# Designing a minibinder for a MarR family regulator

The target is a MarR family transcriptional regulator from Bradyrhizobium.

Target sequence: MSKSASAGAQRDAAKQESEIGLGELENHLGYFLRRLQHWVFRDANAALAAVDLDVILYSILETIAANPGTTQIAVAGALGIERARMVALLDGLQDAGLIVRARSEQDRRAHALGLTPRGRIILKKANALVAAHEKRVARRLGVDNYRRALAALSQFETG

Starting minibinder: SNMYDLYLLYKKNPEKGYKEAKRRLKKLLKDAKEGKISPDSKEFKYQHMFYRDVIADYEEYKKNQ

The two are predicted to dock like this:
Amino acid sequence: MSKSASAGAQRDAAKQESEIGLGELENHLGYFLRRLQHWVFRDANAALAAVDLDVILYSILETIAANPGTTQIAVAGALGIERARMVALLDGLQDAGLIVRARSEQDRRAHALGLTPRGRIILKKANALVAAHEKRVARRLGVDNYRRALAALSQFETG
Amino acid sequence: SNMYDLYLLYKKNPEKGYKEAKRRLKKLLKDAKEGKISPDSKEFKYQHMFYRDVIADYEEYKKNQ
Repeated sequence: MSKSASAGAQRDAAKQESEIGLGELENHLGYFLRRLQHWVFRDANAALAAVDLDVILYSILETIAANPGTTQIAVAGALGIERARMVALLDGLQDAGLIVRARSEQDRRAHALGLTPRGRIILKKANALVAAHEKRVARRLGVDNYRRALAALSQFETG
Repeated sequence: SNMYDLYLLYKKNPEKGYKEAKRRLKKLLKDAKEGKISPDSKEFKYQHMFYRDVIADYEEYKKNQ
């Protein structure tokens, strides 16, 4: 780093940090996906805070809404959420009055899920916030790149 | 425990669900006065919130018909 002046040293330090090479990471899809996910989740979580949600809670509500009659185990599987964590998240959503659960005396993971009227209203607001977020992602990537990335990534199967 | 069946009823027939929510809310409040359920319990709070939200949702729906 240059030490010639305080303003110059600050600019030199910033320039030096921006010039760090990534080596083979520049050829790794996973590195860039992690960077994209970090920015996307940060922006989405900031937007969803307006309705006291985050990306994970929003995803649960949307999955319930899109799949009438779905169950706790089906939602956990679809979203890749560990069992104990899903229980805690659903308890929190119920405490907030956003979901209802049917009793299951045999298997609590098979409890049927539904959105309350409050849950439906909150999800509608959250969907508008997420739509605005998706537009910001598209502007940051470029609309064509956004469309290509979405098309390519949505084809990936985790089976 | 019966909130999910009310949810299904309201989806299938909003007017019947509305009437049932009002009936259940009245009973819930009576049970609380009689000491059968604590108004500070999670169970009371969940039911109270859900029944009132169903009632408010239907009344807004009718207003916009």

All structures and outcomes here are computed from predicted models of the binding interface, and none is measured.

## The binder's helix 3 and position 4

Trial 1 makes the substitution M49L in the binder's helix 3, where methionine lies against the target's A96, G97 and R118. The variant ranks higher and becomes the parent sequence, on which the next trial builds. Leucine touches only G97, while binder D53 trades its salt bridge with target R118 for a hydrogen bond to that residue's backbone. A more compact, less flexible side chain may sit better over the glycine and let the helix settle.

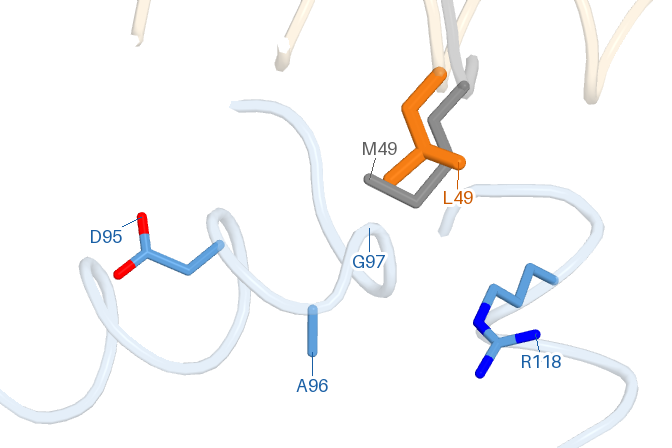
M49L near target A96, G97 and R118, with the old side chain in gray, the new one in orange and target residues in blue. In every panel, a dashed line is a polar contact in that particular model; the description keeps to bonds found in a majority of the models.

Trial 2 combines L49M with D57A. Binder L49 rests on target G97, and D57 touches target P117 and forms a salt bridge with R120. The pair ranks far lower, and the binder can no longer be placed reliably. This variant differs from the starting design only by D57A, so losing the aspartate probably adds to the cost of restoring methionine.

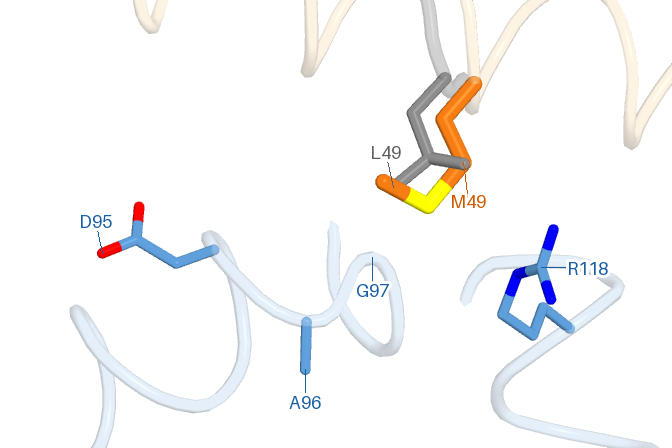
L49M beside target D95, A96, G97 and R118.

Trial 3 moves to the binder's helix 1 with Y4R. The tyrosine lies across the target's strand residues R101, A102, A112 and L113. Arginine is computed to be strongly unfavorable, and no dependable binding arrangement emerges. A flexible, charged chain probably cannot replace a flat ring on this largely nonpolar patch, especially beside the target's own R101.

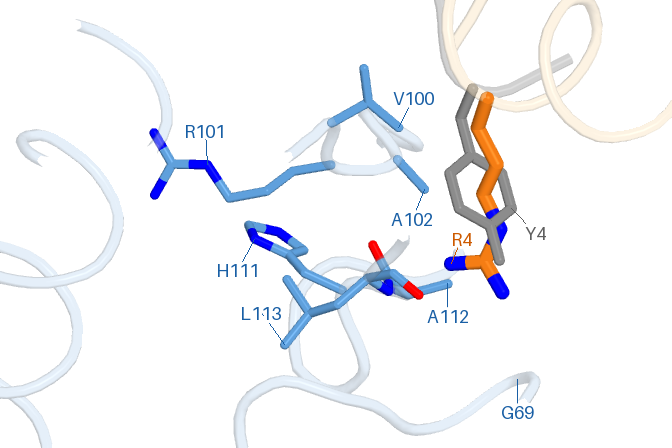
Y4R, overlaid on the parent's pose, near target R101, A102, A112 and L113.

In trial 4, Y46Q replaces a helix 3 tyrosine that touches target Q94 and D95 and hydrogen bonds to D95. This substitution is computed to be favorable and joins the parent sequence. Glutamine stays against Q94 and hydrogen bonds to both residues. Binder M3 also gains contact with target V100, and binder K42 lies closer against D95. An amide can both donate and accept hydrogen bonds, which plausibly suits this polar site better than a bulky ring.

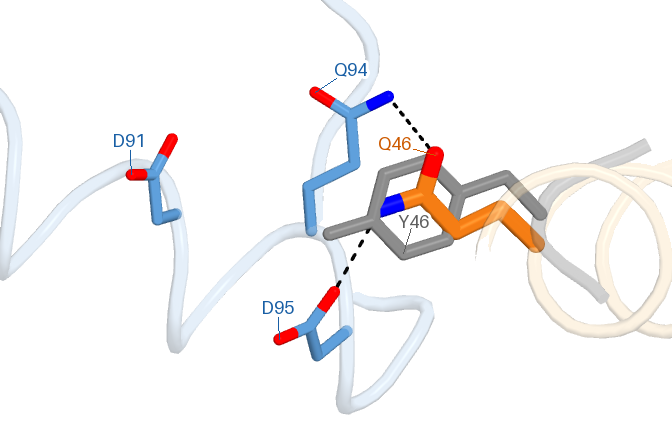
Y46Q with target D91, Q94 and D95.

Trial 5 pairs E60K with K62L near the end of helix 3, where neither original residue makes lasting contact with the target. Together they rank higher, and both are carried forward. The new side chains also stay clear of the target, although binder S1 gains a hydrogen bond to the backbone of target R101. The effect may be indirect, through the binder's own fold, and cannot be assigned to either substitution.

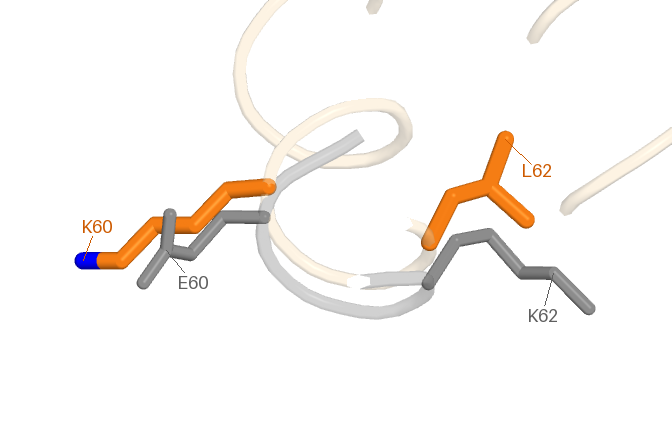
E60K and K62L, with no target residue near enough to be drawn.

## Around the target's V100 and P117

Trial 6 tests Y7N in helix 1, where the binder's tyrosine covers target V100 and G114. The ranking is essentially unchanged, so the parent sequence keeps Y7. Asparagine retains V100, gives up G114 and hydrogen bonds to the backbone of target L115, while binder Y10 reaches target P117. These new contacts may offset the loss of the ring.

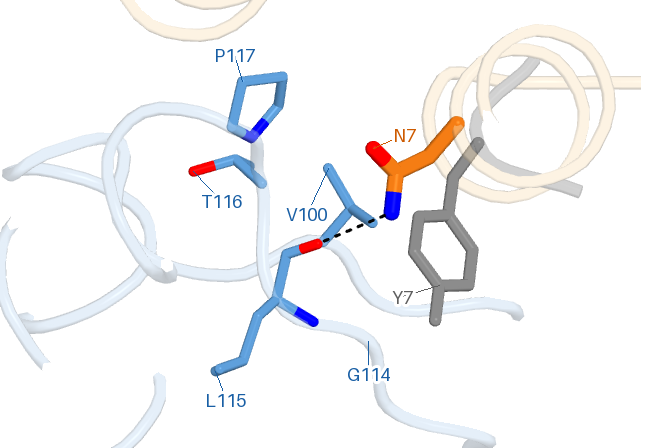
Y7N among target V100, G114, L115 and P117.

Trial 7 replaces the same tyrosine, over target V100 and G114, through Y7V. This variant ranks much lower. Valine touches only V100, and the rest of the interface shifts. Binder Y4 gains target G114 but loses R101, and L49 leaves target G97. Binder V54 takes over target P117 from D53, which regains its salt bridge with R118. Valine offers neither tyrosine's reach nor asparagine's hydrogen bond, which may explain the difference.

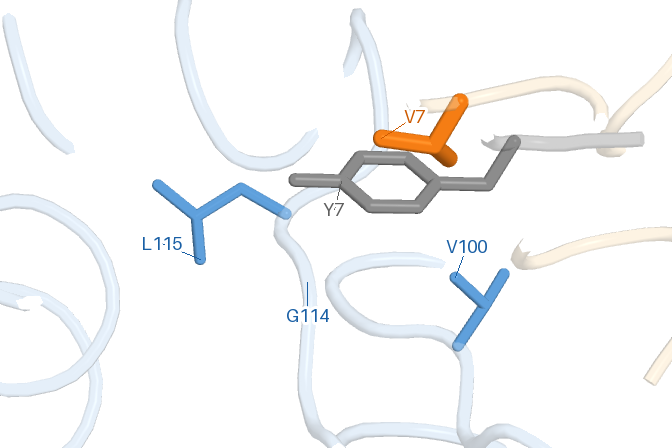
Y7V facing target V100, G114 and L115.

Trial 8 makes D53W. The binder's aspartate sits against target P117 and R118 and hydrogen bonds to the R118 backbone. Tryptophan is computed to be highly unfavorable, leaving the binder's position uncertain. The large ring probably crowds the start of this target helix, and it cannot accept a hydrogen bond as the carboxylate does.

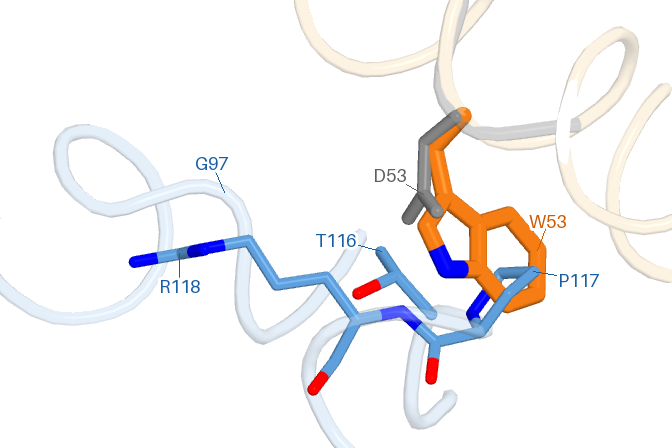
D53W, superimposed on the parent's pose, near target T116, P117 and R118.

Trial 9 is Y4A, at a binder tyrosine that now spans target V100, R101, A102, A112 and L113. Alanine ranks far below the parent sequence and yields no trustworthy model of the complex. A methyl group would leave most of that surface uncovered. Together with Y4R, this suggests that the site needs a broad, uncharged side chain.

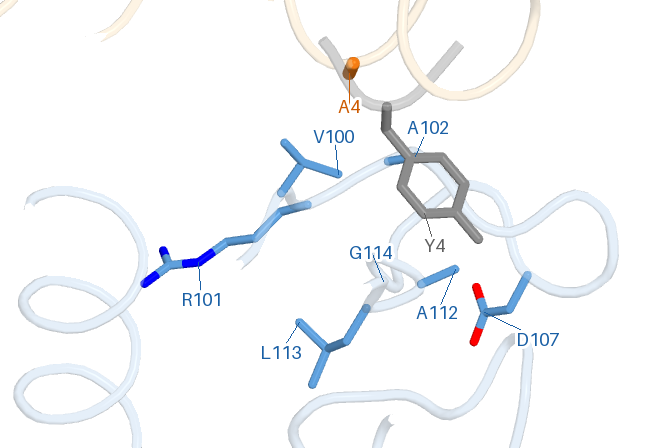
Y4A opposite target V100, R101, A102, A112 and L113.

Trial 10 changes the neighboring binder residue with M3F, where methionine touches target V100. The computed effect is strongly unfavorable, and the prediction does not settle on a bound position. Both side chains are hydrophobic, so shape is the likelier cause: methionine can bend around the valine, whereas a rigid ring may not fit.

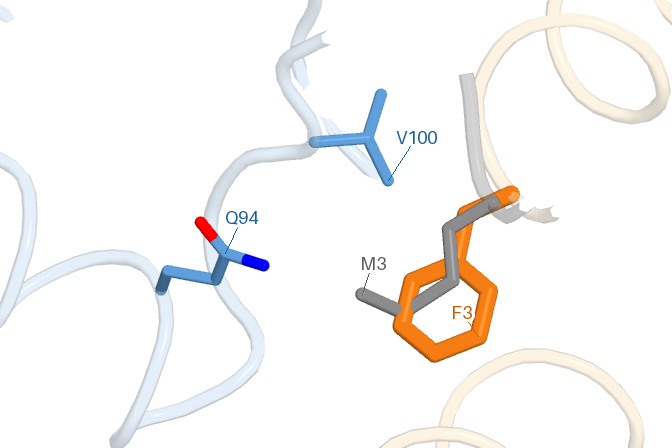
M3F near target Q94 and V100.

## The target's D95 and the binder's helix 1

Trial 11 introduces K42Q in helix 3, where the binder's lysine lies along target D95 and forms a salt bridge with it. Glutamine ranks much lower. It still hydrogen bonds to D95, but the charge pairing is gone, as is the bond from binder S1 to the target's R101 backbone. A neutral partner appears to be a poor replacement for a positive one here.

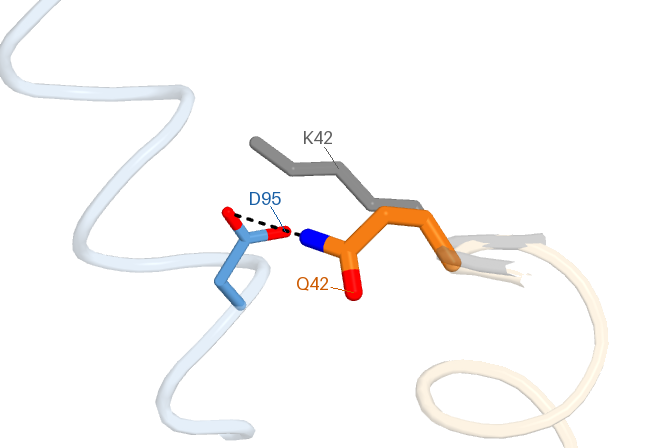
K42Q next to target D95.

Trial 12 returns to the binder tyrosine over target V100 and G114 with Y7T. Threonine is computed to be very unfavorable. Like valine, it keeps only V100, and a similar rearrangement follows: binder L49 leaves target G97, and D53 loses target P117 and swaps its backbone hydrogen bond to R118 for a salt bridge. Threonine and valine are both short and branched close to the backbone, a shape that may suit neither this gap nor the helix.

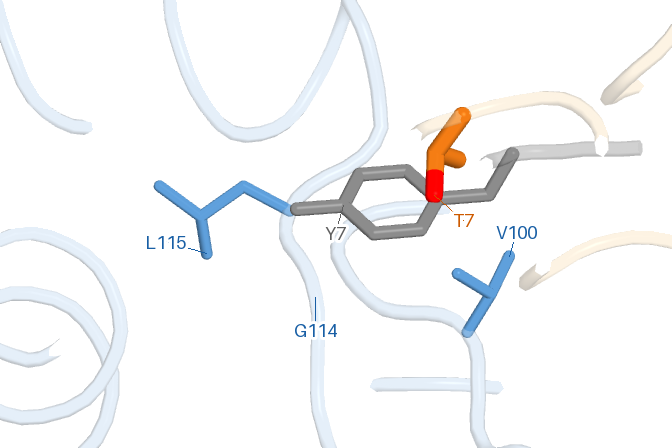
Y7T against target V100, G114 and L115.

In trial 13, Y7Q puts glutamine in place of that same ring on target V100 and G114. The variant ranks far lower, with no reliable placement on the target. Glutamine carries the same amide as asparagine but is one carbon longer. Asparagine's tolerance may therefore depend on an exact fit to the target's L115 backbone, rather than on polarity alone.

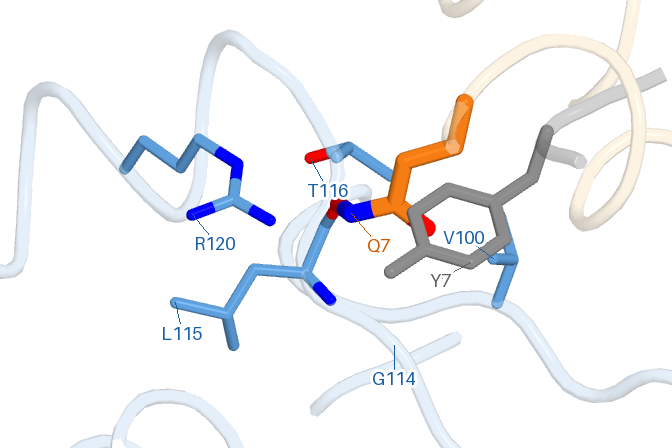
Y7Q near target V100, G114, L115 and T116.

Trial 14 makes K11V further along helix 1, at a lysine that only grazes target P68. The substitution is computed to be strongly unfavorable. Valine makes no persistent target contact, and binder Q46 loses its hydrogen bond to target Q94, L49 leaves G97, and D53 leaves P117. The local contacts do not explain so large an effect, though valine's weak preference for helices could contribute.

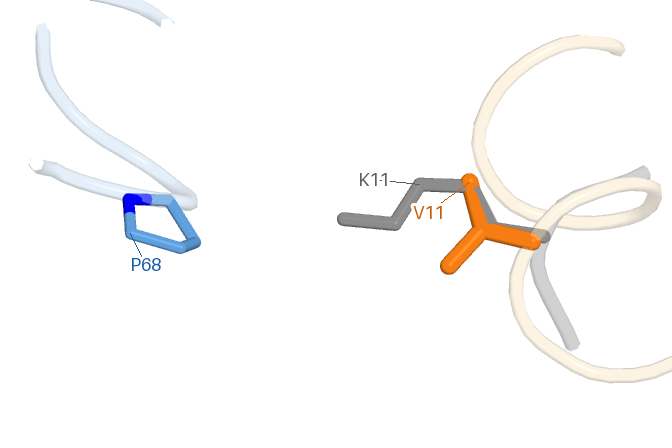
K11V in the vicinity of target P68.

## The flanks of the interface

Trial 15 combines K42E and D57L. Binder K42 pairs with target D95, and binder D57 at this stage touches only target P117. The double substitution ranks far lower and gives no convincing bound structure. Glutamate would face a like charge at D95, consistent with the need for a positive partner suggested by K42Q. Leucine's share of the loss cannot be separated out.

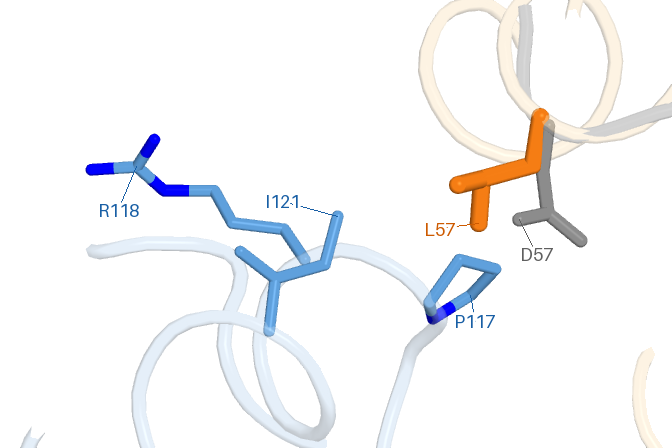
D57L, laid over the parent's pose, near target P117, R118 and I121.

Trial 16 changes only the binder aspartate beside target P117, through D57W. Tryptophan ranks much lower than the parent sequence. It keeps P117 and reaches target I121, and binder V54 also gains P117, so the added contact does not account for the result. A small acidic residue may simply suit this arginine-rich target helix better, an idea compatible with the variants carrying D57A and D57L.

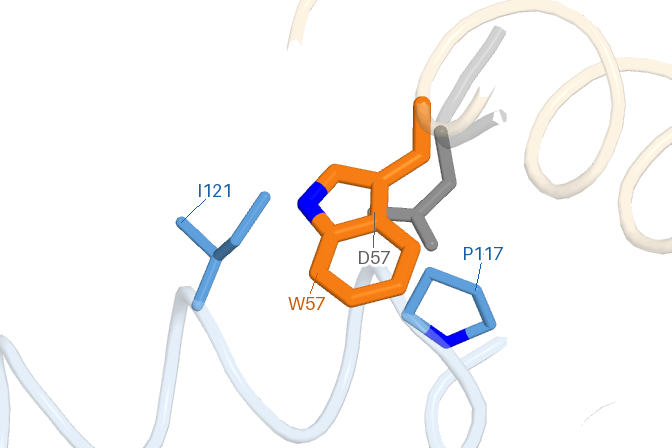
D57W with target P117 and I121.

Trial 17 pairs Y4F with I37M. Binder Y4 covers target V100, R101, A102, A112 and L113, while I37 lies in a binder loop without stable target contact. The combination is computed to be highly unfavorable. Phenylalanine touches the same residues as tyrosine, and methionine stays off the target, so the contacts offer no explanation. The missing hydroxyl, an altered loop or both could be responsible.

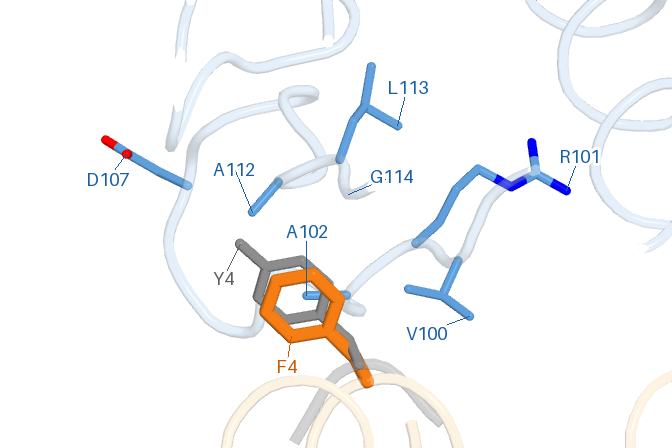
Y4F over target V100, R101, A102, A112 and L113.

## What the predictions favor for this target

The best design is the parent sequence established in trial 5, carrying M49L, Y46Q, E60K and K62L. It ranks far higher than the starting design, and its interface is predicted with confidence.

Final sequence: SNMYDLYLLYKKNPEKGYKEAKRRLKKLLKDAKEGKISPDSKEFKQQHLFYRDVIADYEKYLKNQ

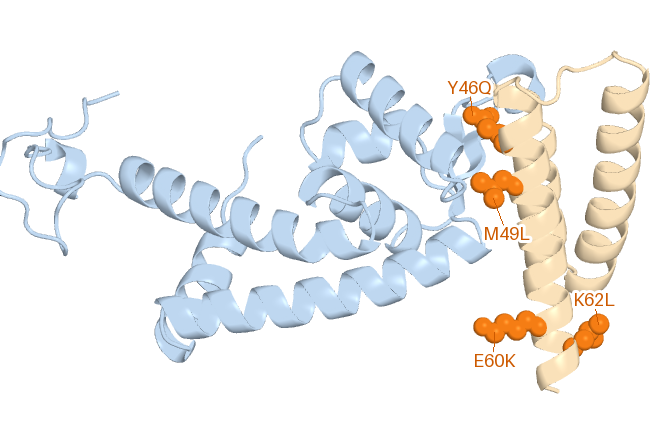
The final complex, with the target in pale blue, the binder in pale orange and side chains that differ from the start as orange spheres.

On the target's strands, the predictions favor broad coverage from helix 1. Binder Y4 spans target V100, R101, A102, A112 and L113, Y7 covers V100 and G114, and flexible M3 adds to the contact at V100. Asparagine is the only tested alternative at position 7 that holds its rank. Binder S1 bonds to the target's R101 backbone, and F50 from helix 3 touches V100 and T116, though neither position is varied.

Along helix 3, the predictions favor a positive charge at position 42 for target D95, an amide at 46 for Q94 and D95, and leucine at 49 over G97. Small acidic side chains are preferred at 53, against target P117 and R118, and at 57, beside P117. Binder K11 and the K60 and L62 pair are worth keeping despite little or no direct contact.

The models argue against alanine or arginine at binder position 4, valine, threonine or glutamine at 7, valine at 11, and loss of the charge at 42. They also disfavor bulky rings at 3, 53 and 57, even where the ring touches more of the target.